Nanobody design against a bacterial S-adenosylmethionine decarboxylase

This site on S-adenosylmethionine decarboxylase posed a problem of mixed chemistry. Its helices presented small aliphatic and large aromatic side chains right beside arginines and acidic residues, so a binder had to cover greasy surface while accommodating nearby charges. The binder was a 116-residue nanobody, numbered sequentially along its chain rather than by an antibody scheme. All structures and changes in binding here were computed, not measured.

Target sequence: MVEAHGCAAASLADLARLEALFARLIEEMRLCAIAPVQWHQFPVTGGVTGLALLAESHLACHTFPEFGTLCLNLFCCRPRPVWDFETALRWGFGARRVSIRTVERPYA

Starting nanobody: EVQLQASGGGLVQAGGSLRLSCAASRSIFFFYILGWYRQAPGKQRELVASISGHDSIEYPDSVKGRFAISRDNAENTVYLQMNSLKPEDTAVYYCNTTSMRKEEFWGQGTQVTVSS

The predicted pose of the binder on its target:
């Protein structure tokens, strides 16, 4: 789970920027999209929501320009390369704080 | 792999202006740091402008107020507008980009000569 705070509002409303984030994340974490990423931009806030269906899991994000916040969730069925979310969100979105939490799923 | 090609250098009188251009072989704007550097003979290469993916811009004091970095994402091009040029600005100017993986890509230099 990734949350970025203090982001530039214009960046959070920029669909092309979020498309570039997903494309780079999918490539560098060796993910496999099985369909085009689905995007929707909200007319009042300019916030963007995105959902990628992956071969083994999914990737989702939602931006809140009114709060300067980006939320991103990556569900993984197996270990993936570490990705520098902090640098990406600072450089691409002006994030002041980035928190990254890994939630393990016990099976039995 | 990013290829960069810088252009726009030349000879100009003190007080004049030049605009440098740096064309990139692919889109590089959101998750790269873009910069202009210069190197005079016998001196170390120094930063003269940088711009981040969210348009945070930095200049050293020596050029602040005289130089302006900008970019055109549709053309994959970074610009350096140089105004009020001084003989001390004479150098070879280089454009550069740095990826999140700290890979650096450098363009060929373009000579700027400012006559007194």
């Amino acid at each position: 789970m990734v949350e970025a705070h203090g982001c530039a509002a214009a960046s959070l409303a920029d669909l092309a920027r979020l498309e570039a984030l997903f494309a780079r994340l999918i490539e560098e974490m060796r993910l496999c999209a099985i369909a085009p990423v689905q995007w929707h931009q909200f007319p009042v806030t300019g916030g963007v929501t995105g959902l990628a269906l992956l071969a083994e899991s999914h990737l989702a994000c939602h931006t809140f320009p009114e709060f300067g916040t980006l939320c991103l969730n990556l569900f993984c069925c197996r270990p993936r390369p570490v990705w520098d979310f902090e640098t990406a969100l600072r450089w691409g979105f002006g994030a002041r704080r980035v928190s990254i939490r890994t939630v393990e799923r016990p099976y039995a | 792999e990013v290829q960069l090609q810088a252009s726009g250098g030349g000879l100009v009188q003190a007080g004049g202006s030049l605009r440098l251009s740096c064309a990139a072989s692919r889109s590089i704007f959101f998750f790269y740091i873009l910069g202009w550097y210069r190197q005079a003979p016998g001196k170390q290469r120094e930063l003269v402008a940088s711009i981040s993916g969210h348009d945070s811009i930095e200049y050293p004091d020596s050029v602040k107020g005289r130089f302006a970095i900008s970019r055109d994402n549709a053309e994959n091009t970074v610009y350096l507008q140089m105004n009020s040029l001084k003989p001390e600005d004479t150098a070879v100017y280089y454009c550069n980009t740095t990826s999140m993986r700290k890979e650096e890509f450098w363009g060929q230099g373009t000579q700027v000569t400012v006559s007194s």

In the starting model, the nanobody's CDR1 lay across the target's R17, A20, L21 and R24, while CDR2 and CDR3 approached the target's W91. Each round was compared with the baseline, the best design up to that point. All edits were made in the nanobody.

Round 1 tried S52F, and the predicted call was worse. The CDR2 serine had only grazed the target's W91, and with phenylalanine the complex could not be modelled reliably. A large ring may not have fitted so close to the tryptophan.

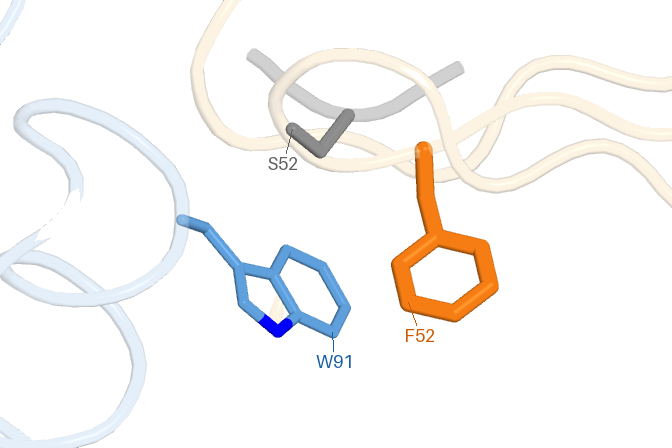
S52F beside the target's W91, with the old side chain gray, the new one orange and target residues blue. Dashes in these pictures mark polar contacts in a single prediction; the description keeps to bonds found in a majority of the models.

In round 2, F31R sent predicted affinity sharply down. The CDR1 phenylalanine had rested against the target's A20, L21, R24, A88, G92 and F93, and the variant had no dependable pose. Arginine probably suited this patch badly, bringing a positive charge onto mostly nonpolar surface next to the target's own R24.

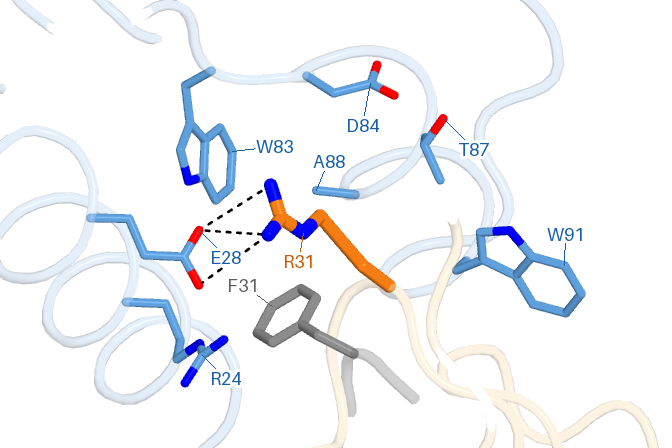
F31R with the target's R24, E28, W83, A88 and W91.

In round 3, predicted binding strength for F31M seemed lower than for the baseline. Methionine kept the position nonpolar, yet its placement on the target was uncertain. Greasiness alone was apparently not enough, perhaps because a flexible chain filled the patch less well than the ring.

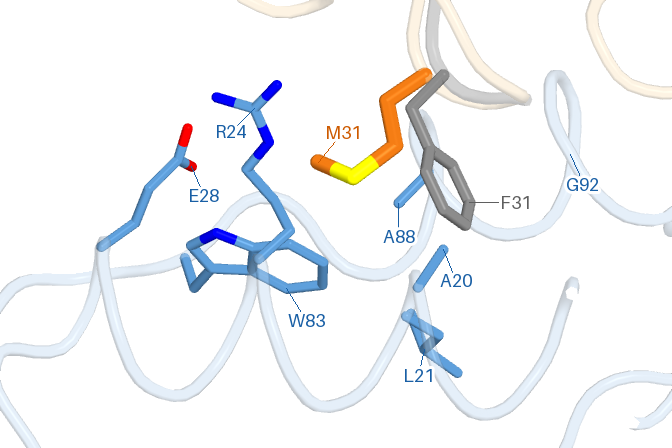
F31M with the target's A20, L21, R24 and A88.

The M100R form of round 4 was predicted to grip the target less tightly. The CDR3 methionine had lain against the target's R24, W83, T87, A88 and W91. No trustworthy pose emerged with arginine, whose charge was plausibly unwelcome among the tryptophans and close to R24.

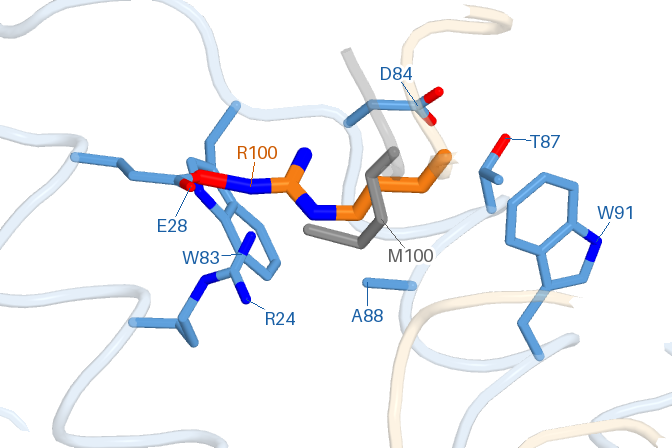
M100R with the target's R24, W83, T87, A88 and W91.

Relative to the baseline, F31A in round 5 was expected to bind worse. Its docking was also unresolved. A lone methyl group likely left bare much of the surface that phenylalanine had covered around the target's L21 and F93.

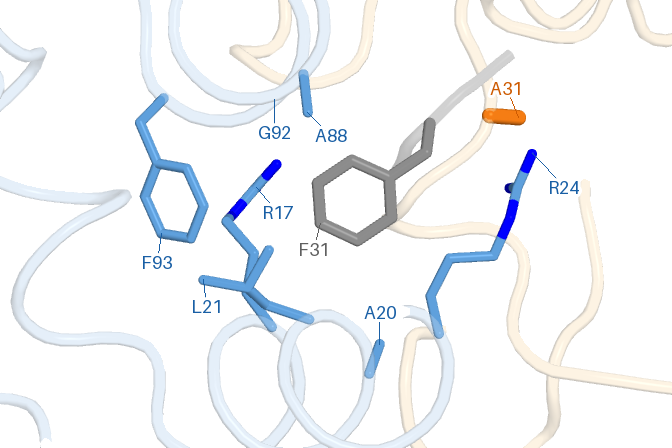
F31A with the target's A20, L21, A88 and F93.

Round 6 evaluated H54T, which hurt predicted binding. The CDR2 histidine had hydrogen-bonded to the backbone of the target's R90 and W91 and leaned on F93 and G94. Threonine gave no reliable pose, and may have been too short and polar to replace those interactions.

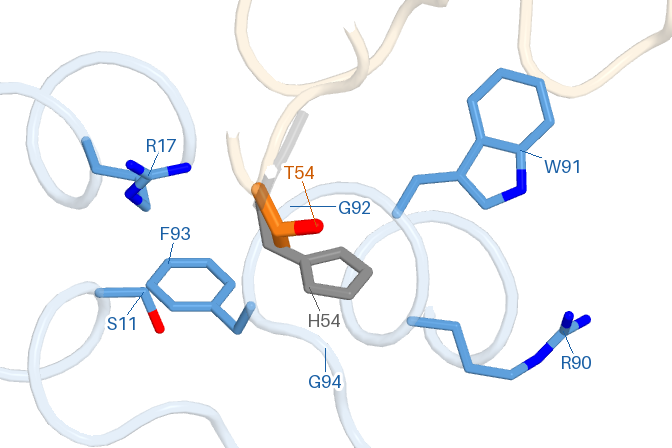
H54T with the target's R90, W91, F93 and G94.

For F31I in round 7, the predicted call was better. Isoleucine kept the contacts with the target's A20, L21, A88 and F93 and gave up R24 and G92. Given the other edits here, the patch seemed to prefer a compact, branched hydrocarbon with enough bulk to fill it.

The surrounding interface shifted too. The nanobody's Y32 side chain and M100 backbone gained hydrogen bonds to the target's E28, and its S52 settled against W91. Its M100 left the target's R24, and its framework R71 no longer sat near the like-charged R17. Any of these could have contributed. F31I was carried forward.

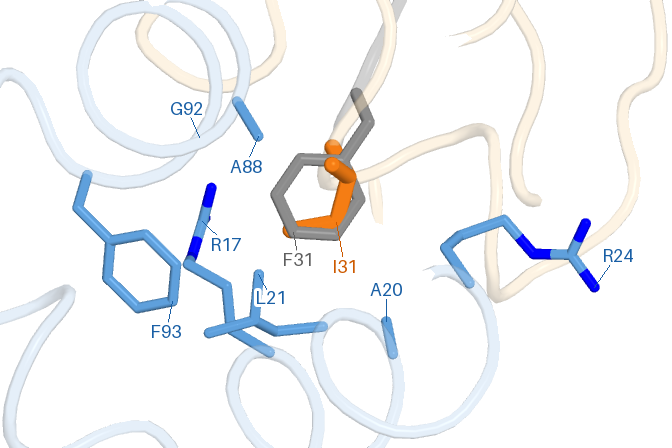
F31I with the target's A20, L21, R24, A88 and F93.

In round 8, H54V left predicted affinity about flat. Valine lost the histidine's contact with the target's A8 but kept F93, G94 and the main-chain hydrogen bond to W91. The imidazole therefore looked dispensable. Valine resembles threonine in shape, which hinted that polarity had mattered in round 6, although the baselines differed. The edit was not kept.

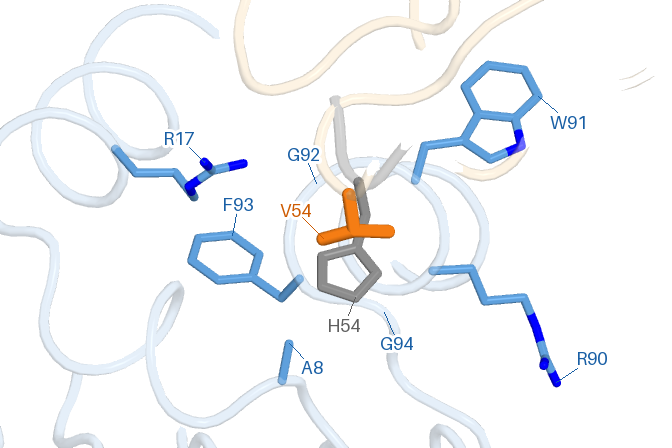
H54V with the target's A8, W91, F93 and G94.

In round 9, predicted binding strength for S27T seemed level with the baseline. The CDR1 serine had packed against the target's A20 and R24, whereas threonine only brushed R24. The nanobody's F30 gained a backbone hydrogen bond to the target's R17, but its R26 and R71 came near the target's R24 and R17, respectively. Gain and repulsion may have cancelled, and serine stayed.

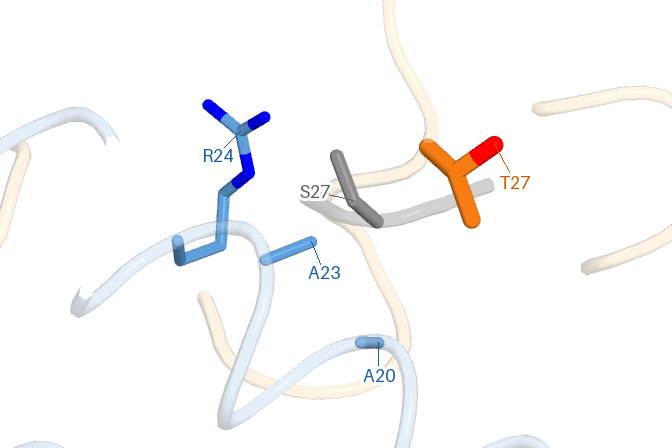
S27T with the target's A20, A23 and R24.

The S99E form of round 10 was predicted to grip the target far less tightly. This CDR3 serine had made only glancing contact with the target's E28, and the variant could not be placed with confidence. A longer, negative side chain beside that glutamate would likely be repelled, so even a marginal position could be costly to change.

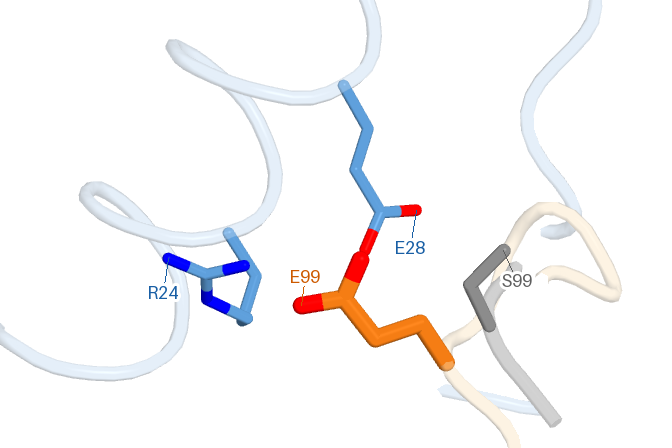
S99E laid onto the earlier design's pose, with the target's R24 and E28.

Relative to the baseline, I33L/S52N/M100P in round 11 was expected to bind better. L33 in CDR1 and N52 in CDR2 both lay against the target's W91, as their predecessors had. Proline kept the methionine's contacts with the target's T87, A88 and W91, but lost W83, D84 and the backbone hydrogen bonds to E28 and D84.

Elsewhere, the nanobody's I31 reached the target's R24, and its R101 moved away from the target's P81 and like-charged R30. Proline restricts the backbone, so a stiffer CDR3 may have helped, as may the reduced repulsion. The round could not divide the credit among the edits, and all three were carried forward.

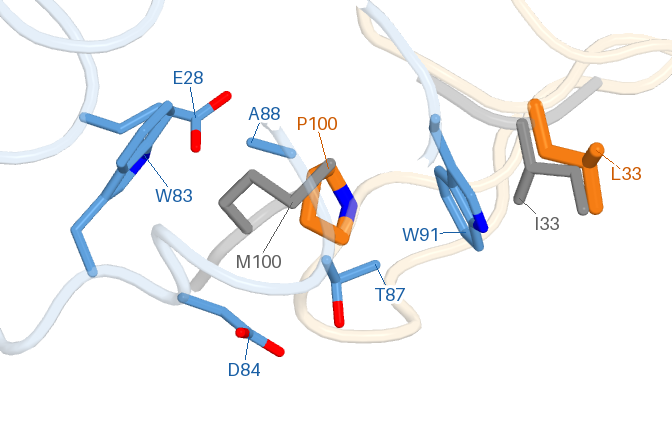
M100P and I33L with the target's W83, D84, T87, A88 and W91.

Round 12 evaluated F30Y, which neither helped nor hurt predicted binding. In CDR1, tyrosine covered the target's A16, R17 and A20 just as phenylalanine had. The ring appeared to do the work, with the hydroxyl adding no new contact, and F30 was retained.

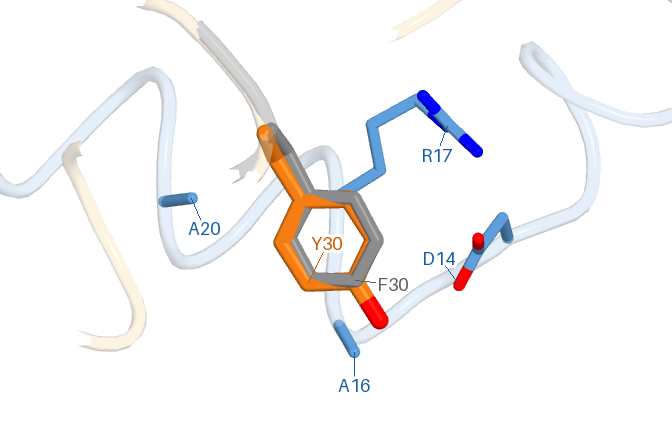
F30Y with the target's A16, R17 and A20.

For F30D in round 13, the predicted call was much worse. Aspartate might in principle have paired with the target's R17, but no credible pose was found. Losing the ring's cover over the alanines and the arginine's aliphatic stem probably outweighed any attraction, and the target's nearby D14 may have repelled the acid.

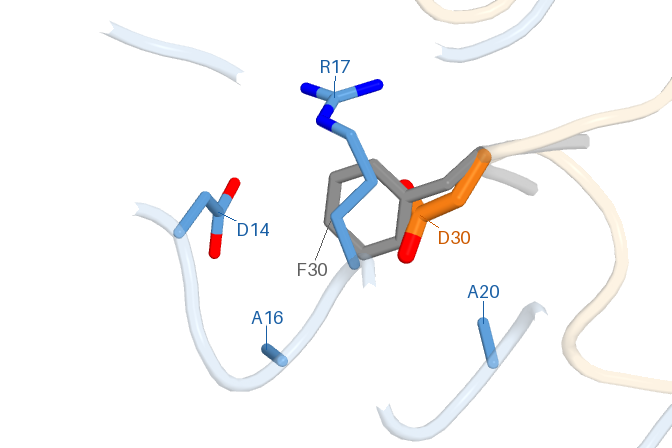
F30D with the target's D14, A16, R17 and A20.

In round 14, P100G brought predicted affinity down. Glycine lost the proline's packing on the target's T87, A88 and W91 and only skimmed D84, while the nanobody's F30 lost contact with A16. The edit removed both nonpolar surface and backbone restraint, and either could have explained the drop.

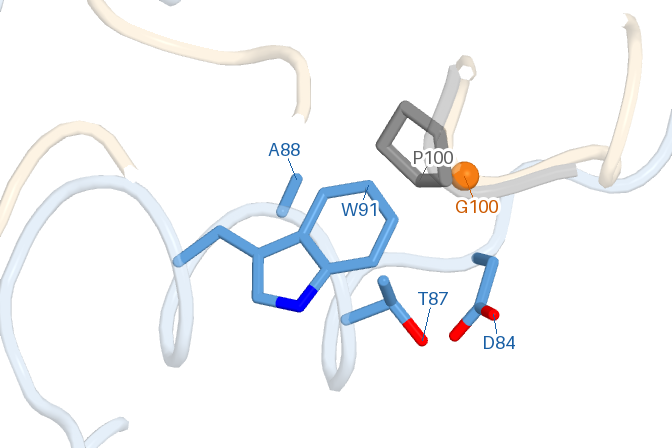
P100G with the target's D84, T87, A88 and W91.

In round 15, predicted binding strength for L33F seemed far lower than for the baseline. Phenylalanine still met the target's W91, and the only contact lost was between the nanobody's F30 and the target's A16. The contacts did not explain so large a fall, though crowding by the bigger ring was possible.

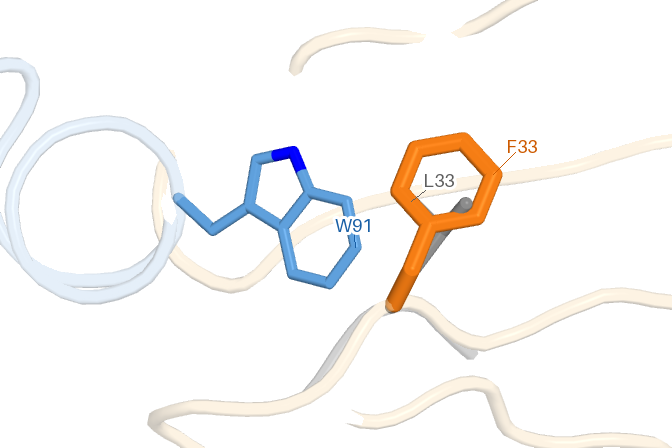
L33F with the target's W91.

The H54I form of round 16 was predicted to grip the target more tightly. Isoleucine stayed on the target's F93 and G94 but lost A8 and the main-chain hydrogen bond to W91, so no new contact accounted for the gain. With threonine worse and valine level on earlier baselines, a somewhat larger hydrocarbon plausibly covered this spot best. H54I joined the baseline.

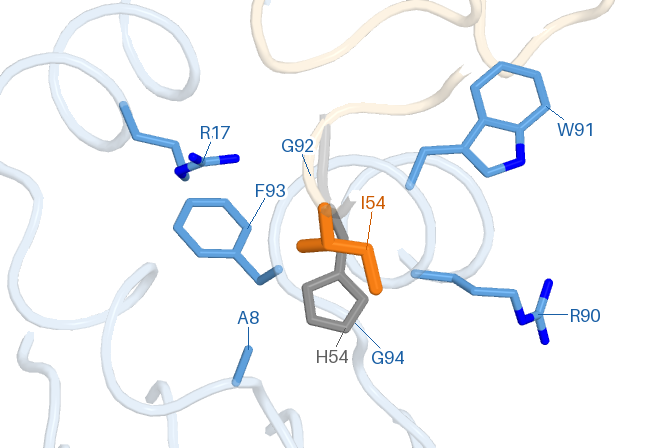
H54I with the target's A8, W91, F93 and G94.

Relative to the baseline, L33I in round 17 was expected to bind about the same. The restored isoleucine sat against the target's W91 as leucine had. The position seemed to accept either aliphatic isomer, unlike the bulkier phenylalanine, and leucine stayed.

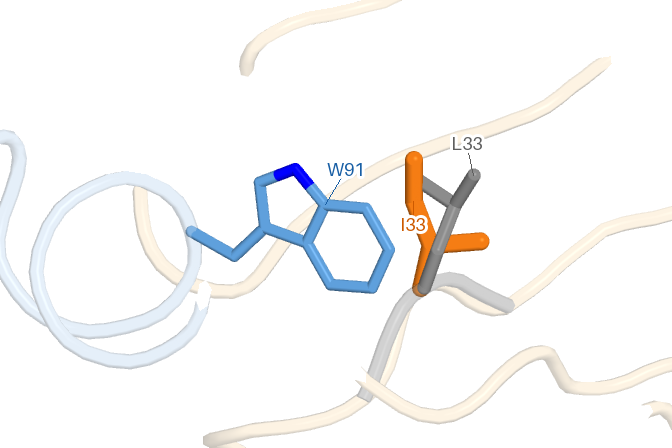
L33I with the target's W91.

Round 18 evaluated N52S, which made no clear difference to predicted binding. Serine also touched the target's W91, and the nanobody's I54 regained its main-chain hydrogen bond to that residue without evident benefit. N52 was kept. The two neutral reversions pointed to M100P as the likeliest source of the round 11 gain, although it was never tried alone.

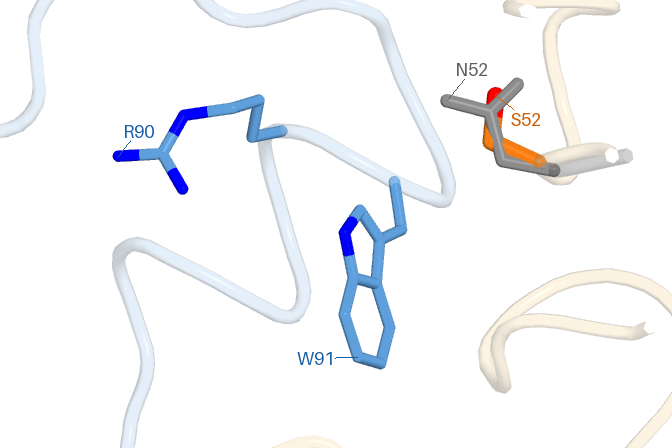
N52S with the target's R90 and W91.

For S27A in round 19, the predicted call was worse. In this baseline the serine hydrogen-bonded to the target's R24, whereas alanine made only faint contact with A20 and R24. The hydroxyl probably mattered, which fitted the earlier tolerance of threonine, although threonine had not shown that bond.

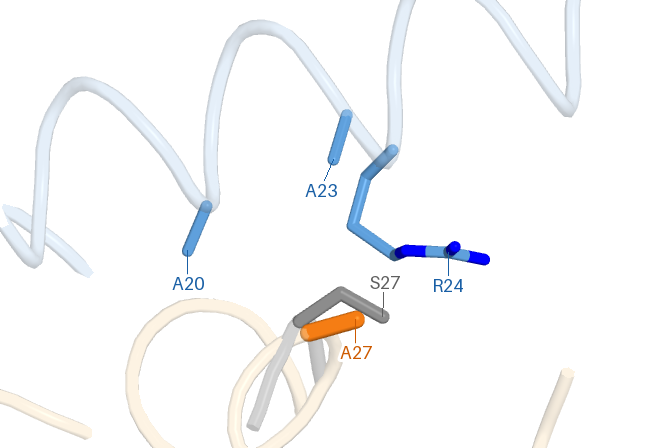
S27A with the target's A20, A23 and R24.

The best design overall came from round 16 and carried F31I/I33L/S52N/H54I/M100P. It was predicted to bind far better than the starting nanobody, with a confidently modelled interface.

Final nanobody: EVQLQASGGGLVQAGGSLRLSCAASRSIFFIYLLGWYRQAPGKQRELVASINGIDSIEYPDSVKGRFAISRDNAENTVYLQMNSLKPEDTAVYYCNTTSPRKEEFWGQGTQVTVSS

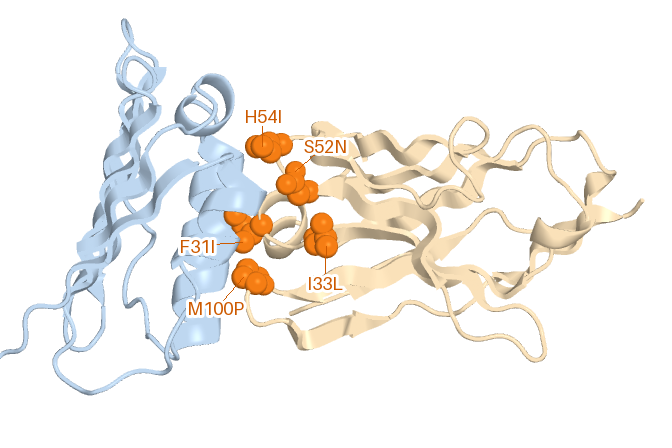
The whole final complex, with the target pale blue, the nanobody pale orange and side chains that differ from the start as orange spheres.

The predictions favored well-fitted nonpolar side chains at the core of this site. The nanobody did best with isoleucine at 31 against the target's A20, L21, R24 and A88, and isoleucine at 54 against F93 and G94. Position 30 suited an aromatic ring over the target's A16 and R17. Around the target's W91, the models favored leucine or isoleucine at 33, a small polar residue at 52 and proline at 100, which also covered T87 and A88.

Polar contacts completed the modelled interface, including a hydroxyl at 27 for the target's R24. Though never edited, the nanobody's R26 formed a salt bridge with the target's E19, its Y32 hydrogen-bonded to E28, and its G53 backbone bonded to R17 and W91. The predictions argued against arginine at 31 or 100, acids at 30 or 99, and phenylalanine at 33 or 52. They also disfavored methionine at 31, threonine at 54, and trimming to alanine at 27 or 31 or to glycine at 100.